# Questions on a minibinder for superoxide dismutase

The target is superoxide dismutase: MNSMILHELYFDGLGAEGEADRALREALARDFGSVDRWRTEFVAMGKAMGGGSGRVLLLTYSHRDRKLVNQWAADHTHSVAGATPILALDMYEHSYHLDYGAAAAKYVDAFMENINWTNVARLHQAHAR

The starting minibinder is: ERFFLFNLSEGEDPEEVRREVERNYRKLARNRDKLLAVLTEDSRRHRADFMRYMEEALERLSQ

The two are predicted to dock like this:
Amino acid sequence: MNSMILHELYFDGLGAEGEADRALREALARDFGSVDRWRTEFVAMGKAMGGGSGRVLLLTYSHRDRKLVNQWAADHTHSVAGATPILALDMYEHSYHLDYGAAAAKYVDAFMENINWTNVARLHQAHAR
Amino acid sequence: ERFFLFNLSEGEDPEEVRREVERNYRKLARNRDKLLAVLTEDSRRHRADFMRYMEEALERLSQ
């Protein structure tokens, strides 16, 4: 069900466009302590798993808890009940070209510099109101 | 928290997938202290749950 959605979310989240709007920055600060702490956690979670099949890292809005959370997903077909992902870091397509060590870490760093914040803010606004 | 731990795509070798899951599991375990230093409490629980799902996947892929 969700494999195409997570894959599309990943590509829609790239492009290094815009910046997080005020509502998104406030939500990140509220739920993680600061935007910098969200980023530190997200990067650490991304680097903690090497490249290979079945890895996607998500920034997700939990409707039940009404908060943002970072979550790993096992693969592109993973469904997260009661939550809406707004950003995806997809390691699966790069498994053929990545070492499970330093190359994966470089990929995560590059992803963080290329986030399409306009897309993330749009999805947050649509689902968190 | 329901995750589909892993689905084999058509043509994938289950043993190759199992080795990848095992490799990622071990890396997640090795990074425990680094992760716990920066994770929120919610993410610490998620890490534990995700590692259990990986253990289940490894059992299934071994059979």
């Amino acid at each position: 069900m969700n494999s195409m959605i997570l894959h599309e979310l990943y590509f829609d989240g790239l492009g290094a466009e815009g910046e997080a709007d005020r509502a998104l920055r406030e939500a990140l600060a509220r739920d993680f302590g600061s935007v910098d702490r969200w980023r530190t956690e997200f990067v650490a979670m991304g680097k903690a798993m090497g490249g290979g099949s079945g890895r996607v890292l998500l920034l997700t809005y939990s409707h039940r808890d009404r908060k943002l959370v970072n979550q790993w997903a096992a693969d592109h077909t993973h469904s997260v009940a009661g939550a809406t992902p707004i950003l995806a870091l997809d390691m699966y397509e790069h498994s053929y070209h990545l070492d499970y060590g330093a190359a994966a870490a470089k990929y995560v760093d590059a992803f963080m510099e290329n986030i399409n914040w306009t897309n993330v803010a749009r999805l947050h606004q649509a689902h968190a109101r | 928290e329901r995750f589909f731990l892993f689905n084999l795509s058509e043509g994938e070798d289950p043993e190759e997938v199992r080795r990848e899951v095992e490799r990622n599991y071990r890396k997640l375990a090795r990074n425990r202290d680094k992760l716990l230093a920066v994770l929120t409490e919610d993410s610490r629980r998620h890490r534990a749950d995700f590692m259990r799902y990986m253990e289940e996947a490894l059992e299934r892929l071994s059979q």

Every structure and binding change described here is a computational prediction, not an experimental observation.

## 1. Asn31 to Trp

Q: Our template, the best design so far, is the starting binder. Say what mutating its Asn31 to Trp, in helix 1, does to the interaction.

A: It is predicted to loosen it greatly. Asn31 only grazes the target's Ala48, and with Trp the binder has no reliable placement. A light contact need not mean spare room: the indole ring may simply be too large. We keep Asn31.

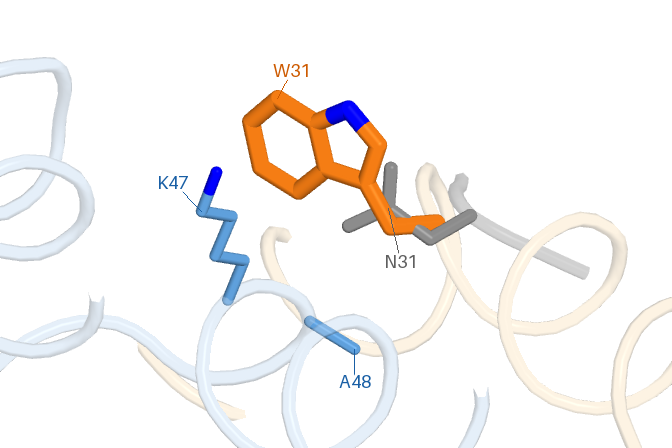
Asn31 to Trp laid onto the template's pose near target Lys47 and Ala48, with the old side chain gray, the new one orange and target residues blue. The close-ups each come from a single predicted structure, whose polar contacts are dashed; only those that persist from model to model count as bonds in the text.

## 2. Phe3 to Ser

Q: Could Phe3 to Ser, in the binder's opening loop, weaken the interaction?

A: Unlikely; predicted binding stays similar. Phe3 brushes the target's Trp72, Ala73 and His78, while Ser makes no lasting contact. The ring apparently contributes little, and the template stays unchanged.

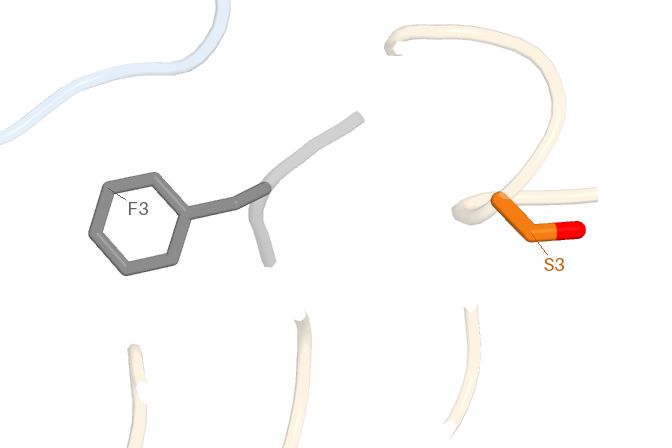
Phe3 to Ser, with the old binder laid onto the new pose and no target residue near enough to draw.

## 3. Leu5 to Asn

Q: True or false: with Leu5 to Asn, in the same loop, the variant binds less tightly than the template.

A: False; computed binding is roughly equal. Leu5 skims the target's Ala74, and Asn skims Ala74 and Asp75. Such glancing contact probably explains why hydrophobic and polar side chains serve equally well. Leu5 stays.

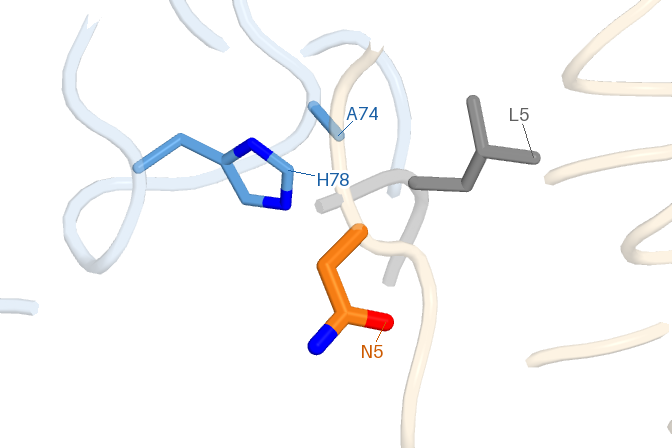
Leu5 to Asn, with target Ala74 and His78.

## 4. Thr40 to Arg

Q: In what direction, if any, would Thr40 to Arg, in the loop between the binder's helices, move binding?

A: Sharply downward, in the prediction. Thr40 rests against the target's Phe32 and hydrogen-bonds to its Glu41 through both backbone and side chain. The variant has no dependable bound arrangement. Arg could in principle pair with a glutamate, but it is probably too long to reproduce this close fit. We keep Thr40.

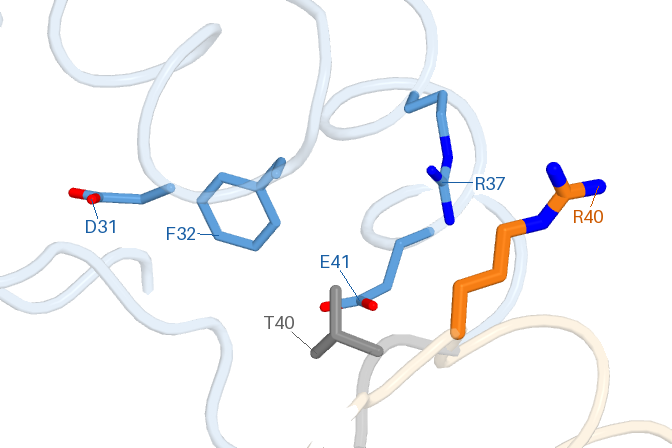
Thr40 to Arg laid onto the template's pose, with target Asp31, Phe32, Arg37 and Glu41.

## 5. Leu39 to Tyr

Q: Tell me if Leu39 to Tyr, next door in that loop, compromises binding.

A: Yes, predicted binding suffers badly. Leu39 nestles against the target's Glu41 and Met45, whereas the Tyr variant cannot be placed with confidence. The site may need leucine's branched shape, which a longer, rigid ring with a polar tip cannot supply. Leu39 stays.

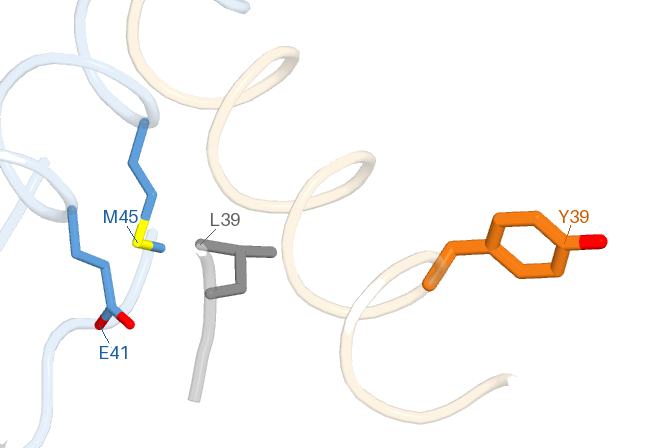
Leu39 to Tyr laid onto the template's pose, with target Glu41 and Met45.

## 6. Phe50 to Ala

Q: Does Phe50 to Ala, in helix 2, give the binder better affinity than the template has?

A: No, far poorer predicted affinity. Phe50 lies against the target's Met49, Trp72, Ala73 and Ala74, and without the ring no convincing complex emerges. A methyl group presumably leaves too much of this hydrophobic patch uncovered. We keep Phe50.

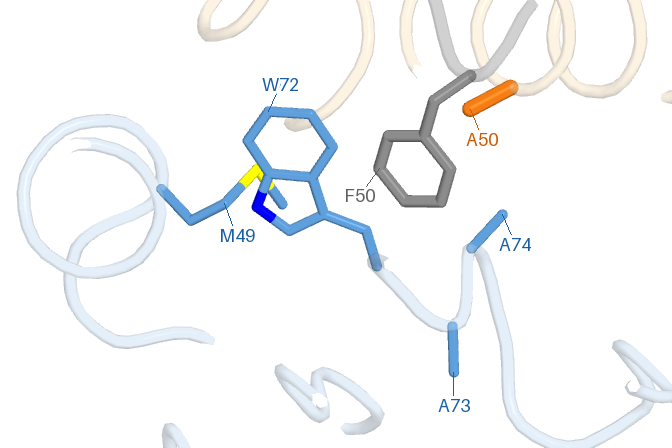
Phe50 to Ala, with target Met49, Trp72, Ala73 and Ala74.

## 7. Asn24 to Leu, Lys27 to Met and Ser43 to Lys

Q: Say what happens to the interaction when the binder takes Asn24 to Leu and Lys27 to Met in helix 1, plus Ser43 to Lys in helix 2.

A: The modelled interaction loosens drastically. In the template, Asn24 and Lys27 hydrogen-bond to the target's backbone at Gly50 and Lys47 respectively, and both lean on its Met49. The binder's Ser43 hydrogen-bonds to target Glu41.

The variant finds no trustworthy placement. Leu and Met cannot replace those side-chain hydrogen bonds, and Lys is much longer than Ser, so any of the mutations could be responsible. None is carried forward.

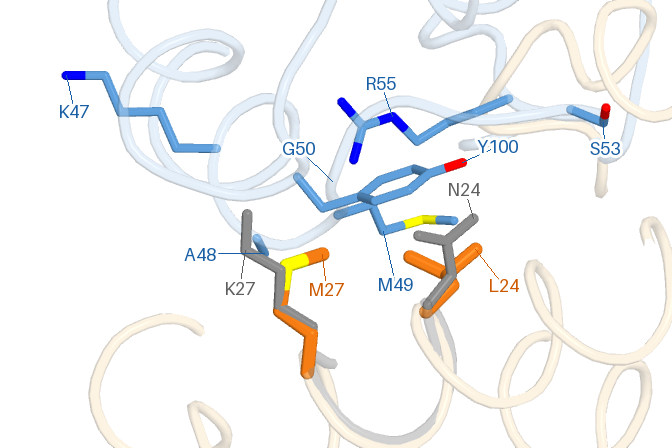
Lys27 to Met and Asn24 to Leu laid onto the template's pose, with target residues including Lys47, Ala48, Met49 and Gly50.

## 8. Phe4 to Asn, Phe6 to His and Phe50 to Val

Q: Could Phe4 to Asn and Phe6 to His in the binder's opening loop, together with Phe50 to Val in helix 2, weaken the interaction?

A: Yes, it is expected to weaken severely. In the template, Phe4 rests on the target's His78, and Phe6 just reaches its Ala74 and Asp75. The variant's position on the target is uncertain. Since Ala at binder position 50 is already costly, losing that ring is a plausible cause, though the loop mutations may contribute. The template stands.

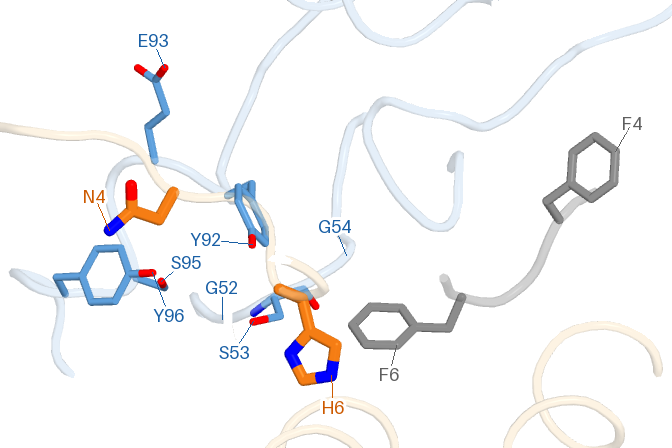
Phe4 to Asn and Phe6 to His laid onto the template's pose, with target residues including Ser53, Tyr92, Glu93 and Tyr96.

## 9. Phe3 to Pro, Asn24 to Asp and His46 to Gln

Q: True or false: a variant with Phe3 to Pro in the opening loop, Asn24 to Asp in helix 1 and His46 to Gln in helix 2 binds less tightly than the template.

A: True, it is predicted to bind less tightly. Pro3 has no persistent contact. Asp24 still touches the target's Met49 and trades the hydrogen bond to its Gly50 for one to Ser53, plus a salt bridge with Arg55. His46 sits against target Gln71 and Trp72 and hydrogen-bonds to the Trp72 backbone, whereas Gln46 contacts target Val69 and Gln71. The binder's Lys27 also loses its hold on target Lys47 and Ala48.

The losses may outweigh the new salt bridge, but this variant cannot separate the effects. We set it aside.

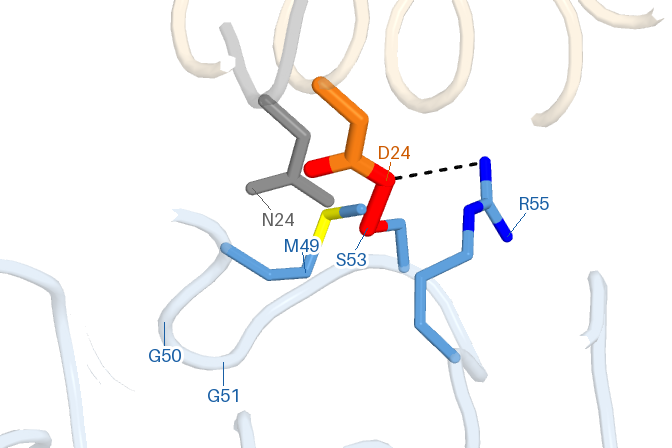
Asn24 to Asp, with target Met49, Gly50, Gly51, Ser53 and Arg55.

## 10. Leu39 to Ala

Q: Which way, if at all, would Leu39 to Ala in the binder's connecting loop move binding?

A: Steeply downward, by the computation. No reliable complex forms, and Ala is probably too short to fill leucine's place against the target's Glu41 and Met45. With both Tyr and Ala faring poorly, the site seems selective for size and shape. Leu39 stays.

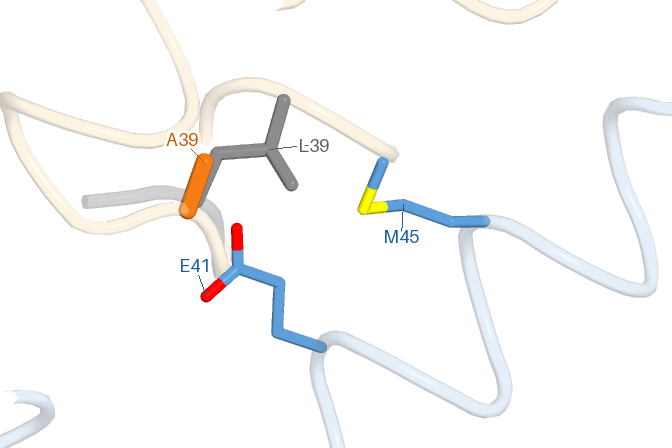
Leu39 to Ala, with target Glu41 and Met45.

## 11. Val38 to Lys

Q: Tell me if Val38 to Lys, at the end of the binder's helix 1, compromises binding.

A: Yes, heavily, according to the prediction. Val38 sits against the target's own Thr40, and the Lys variant has no well-defined placement. A long, charged chain may substitute poorly for compact hydrophobic packing, although this modest contact hardly explains so large a loss. We keep Val38.

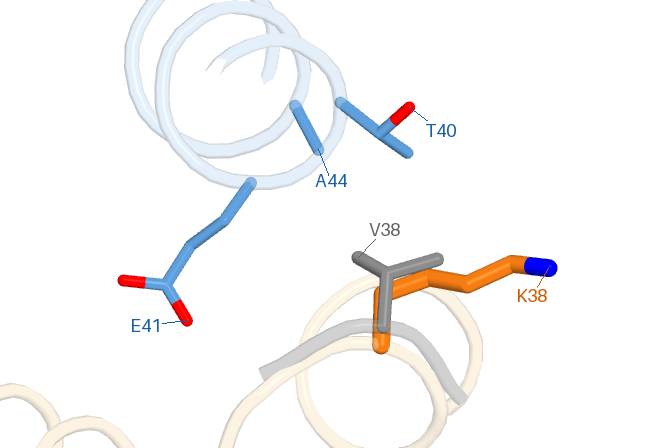
Val38 to Lys laid onto the template's pose, with target Thr40, Glu41 and Ala44.

## 12. Asp42 to Pro

Q: Does Asp42 to Pro, early in helix 2, give the binder better affinity than the template has?

A: No, computed affinity is poorer. Asp42 forms a salt bridge with the target's Lys67, while Pro instead touches its Val69. Binder Lys27 also loses contact with target Met49, and binder Phe50 with target Ala74. The missing charge pair is a likely cost, and proline's constrained backbone may shift the helix. Asp42 stays.

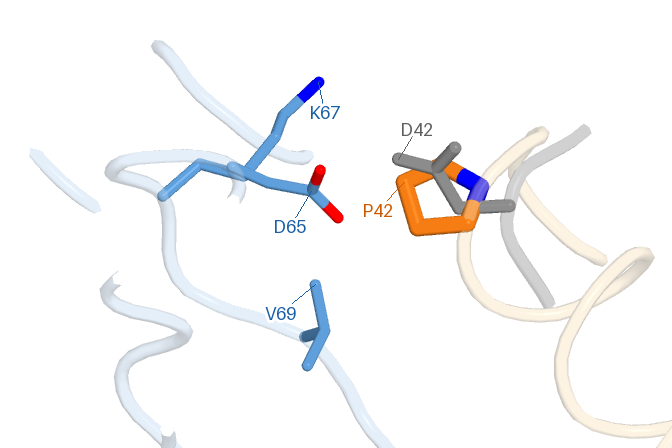
Asp42 to Pro, with target Asp65, Lys67 and Val69.

## 13. Lys27 to Ser

Q: Say what Lys27 to Ser, in the binder's helix 1, does to the interaction.

A: It is predicted to tighten it. Lys27 stretches across the target's Ala48, Met49 and Gly50 and hydrogen-bonds to the backbone of its Lys47. Ser gives up that packing and bonds to the backbone of target Ala48, while binder Leu35 gains contact with target Trp72. A short polar side chain may let the helix settle more snugly. This variant becomes the template.

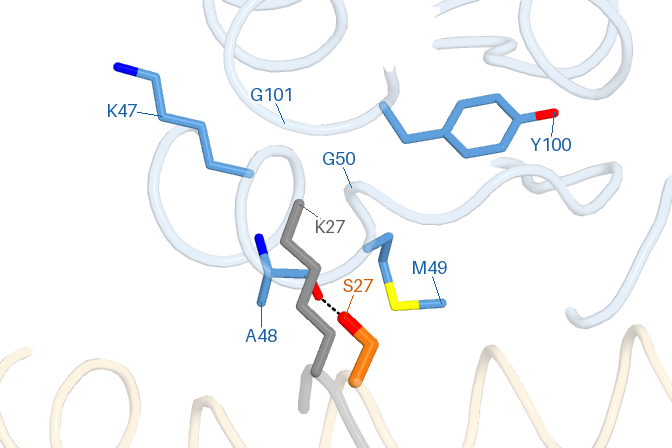
Lys27 to Ser, with target residues including Lys47, Ala48, Met49 and Gly50.

## 14. His46 to Gln

Q: Could His46 to Gln alone, in helix 2 of the Ser27 template, weaken the interaction?

A: Yes, the model expects it to weaken. Gln preserves the contact with the target's Gln71 and the hydrogen bond to its Trp72 backbone, but loses the packing against Trp72. That suggests histidine's flat ring matters beyond its hydrogen bonding, and its loss may also have hurt variant 9. We keep His46.

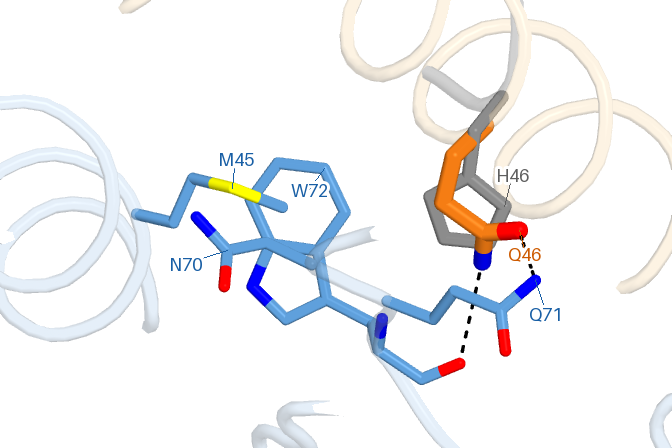
His46 to Gln, with target Met45, Asn70, Gln71 and Trp72.

## 15. Asn24 to Glu

Q: True or false: with Asn24 to Glu in helix 1, the variant binds less tightly than the template.

A: True, modelled binding is weaker. In the current template, Asn24 lies against the target's Arg55 and hydrogen-bonds to it. Glu touches target Met49, Ser53 and Arg55 but makes neither a hydrogen bond nor a salt bridge. Its extra length probably places the carboxylate poorly, despite the complementary charge. The template is unchanged.

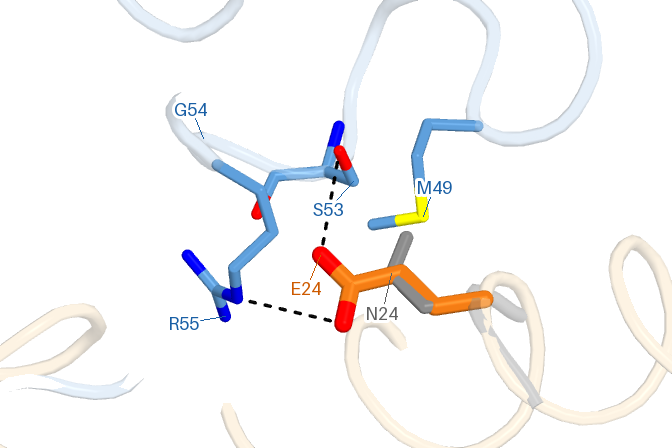
Asn24 to Glu, with target Met49, Ser53, Gly54 and Arg55.

## 16. Ser43 to Val

Q: In what direction, if any, would Ser43 to Val in the binder's helix 2 move binding?

A: Far downward, as predicted by the model. Ser43 hydrogen-bonds to the target's Glu41, which a Val side chain cannot do, and the variant yields no credible complex. A small hydroxyl seems to suit this spot, which also fits the poor showing of variant 7, with Lys here. Ser43 stays.

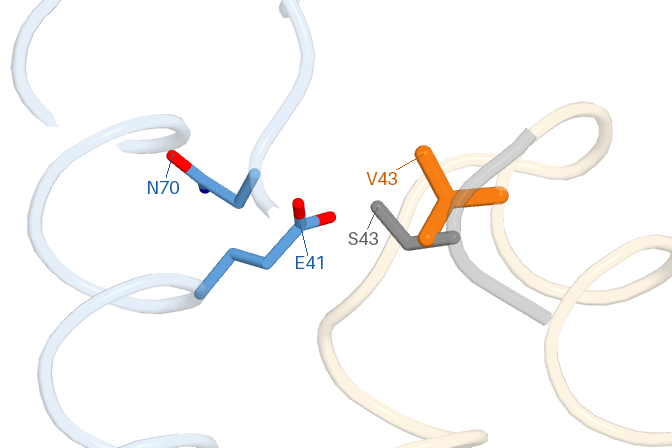
Ser43 to Val laid onto the template's pose, with target Glu41 and Asn70.

## 17. Phe3 to Ser, Asn24 to Asp and Arg47 to Tyr

Q: Tell me if binding is compromised by combining Phe3 to Ser in the binder's opening loop, Asn24 to Asp in helix 1 and Arg47 to Tyr in helix 2.

A: It isn't; predicted binding strengthens. Binder position 3 has no stable contact before or after. Asp24 stays against the target's Arg55, now forming a salt bridge, and also touches and hydrogen-bonds to its Ser53. Tyr47 rests on target Trp72, as Arg47 does in the template, and binder Arg23 gains a hydrogen bond to the backbone of target Gly52.

Asp plausibly offers the charge at a more suitable reach than Glu. Yet it also appears in the poorer variant 9, and Tyr may pack better on tryptophan, so the credit belongs to the combination. All three mutations are carried forward.

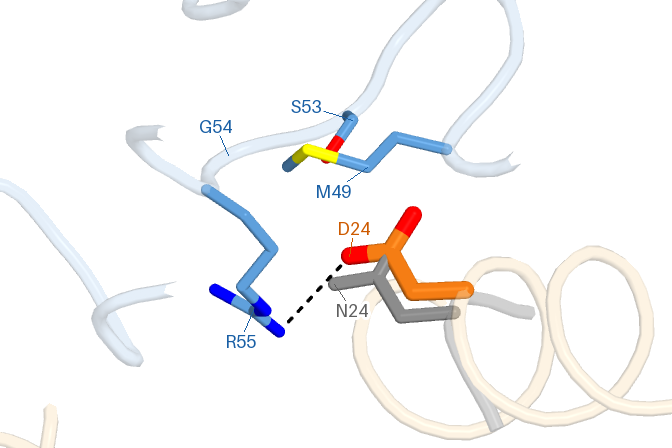
Asn24 to Asp, with target Met49, Ser53, Gly54 and Arg55.

## What this target wants from a binder

The best design overall is variant 17, which differs from the start by Phe3 to Ser, Asn24 to Asp, Lys27 to Ser and Arg47 to Tyr. It is predicted to bind better than the starting design, and its interface is modelled with confidence.

Its sequence is: ERSFLFNLSEGEDPEEVRREVERDYRSLARNRDKLLAVLTEDSRRHYADFMRYMEEALERLSQ

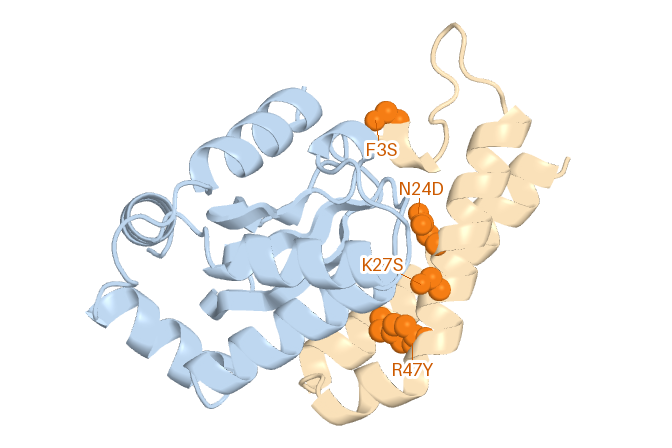
The final complex, with the target pale blue, the binder pale orange and side chains that differ from the start as orange spheres.

The predictions favor closely fitted hydrophobic side chains: binder Val38 against target Thr40, Leu39 against target Glu41 and Met45, and Leu28 and Leu35 over target Ala48 and Trp72, though those last two leucines are never varied. Around the target's Trp72 they favor rings, namely the binder's His46 and Phe50, with Tyr47 supported only as part of a combination.

Among polar contacts, they favor short side chains. The binder's Thr40 and Ser43 hold target Glu41, its Ser27 reaches the backbone of target Ala48, and its Asp42 pairs with target Lys67. Binder Asp24 pairs with target Arg55, although it too is never tested alone. Binder positions 3 and 5 tolerate the polar replacements Ser and Asn.

The predictions argue against bulk at binder position 31, long positive side chains at 38 or 40, and a much larger or smaller residue at 39. They also disfavor Glu at 24, Pro at 42, losing the hydroxyl at 43, and giving up the ring at 46 or 50.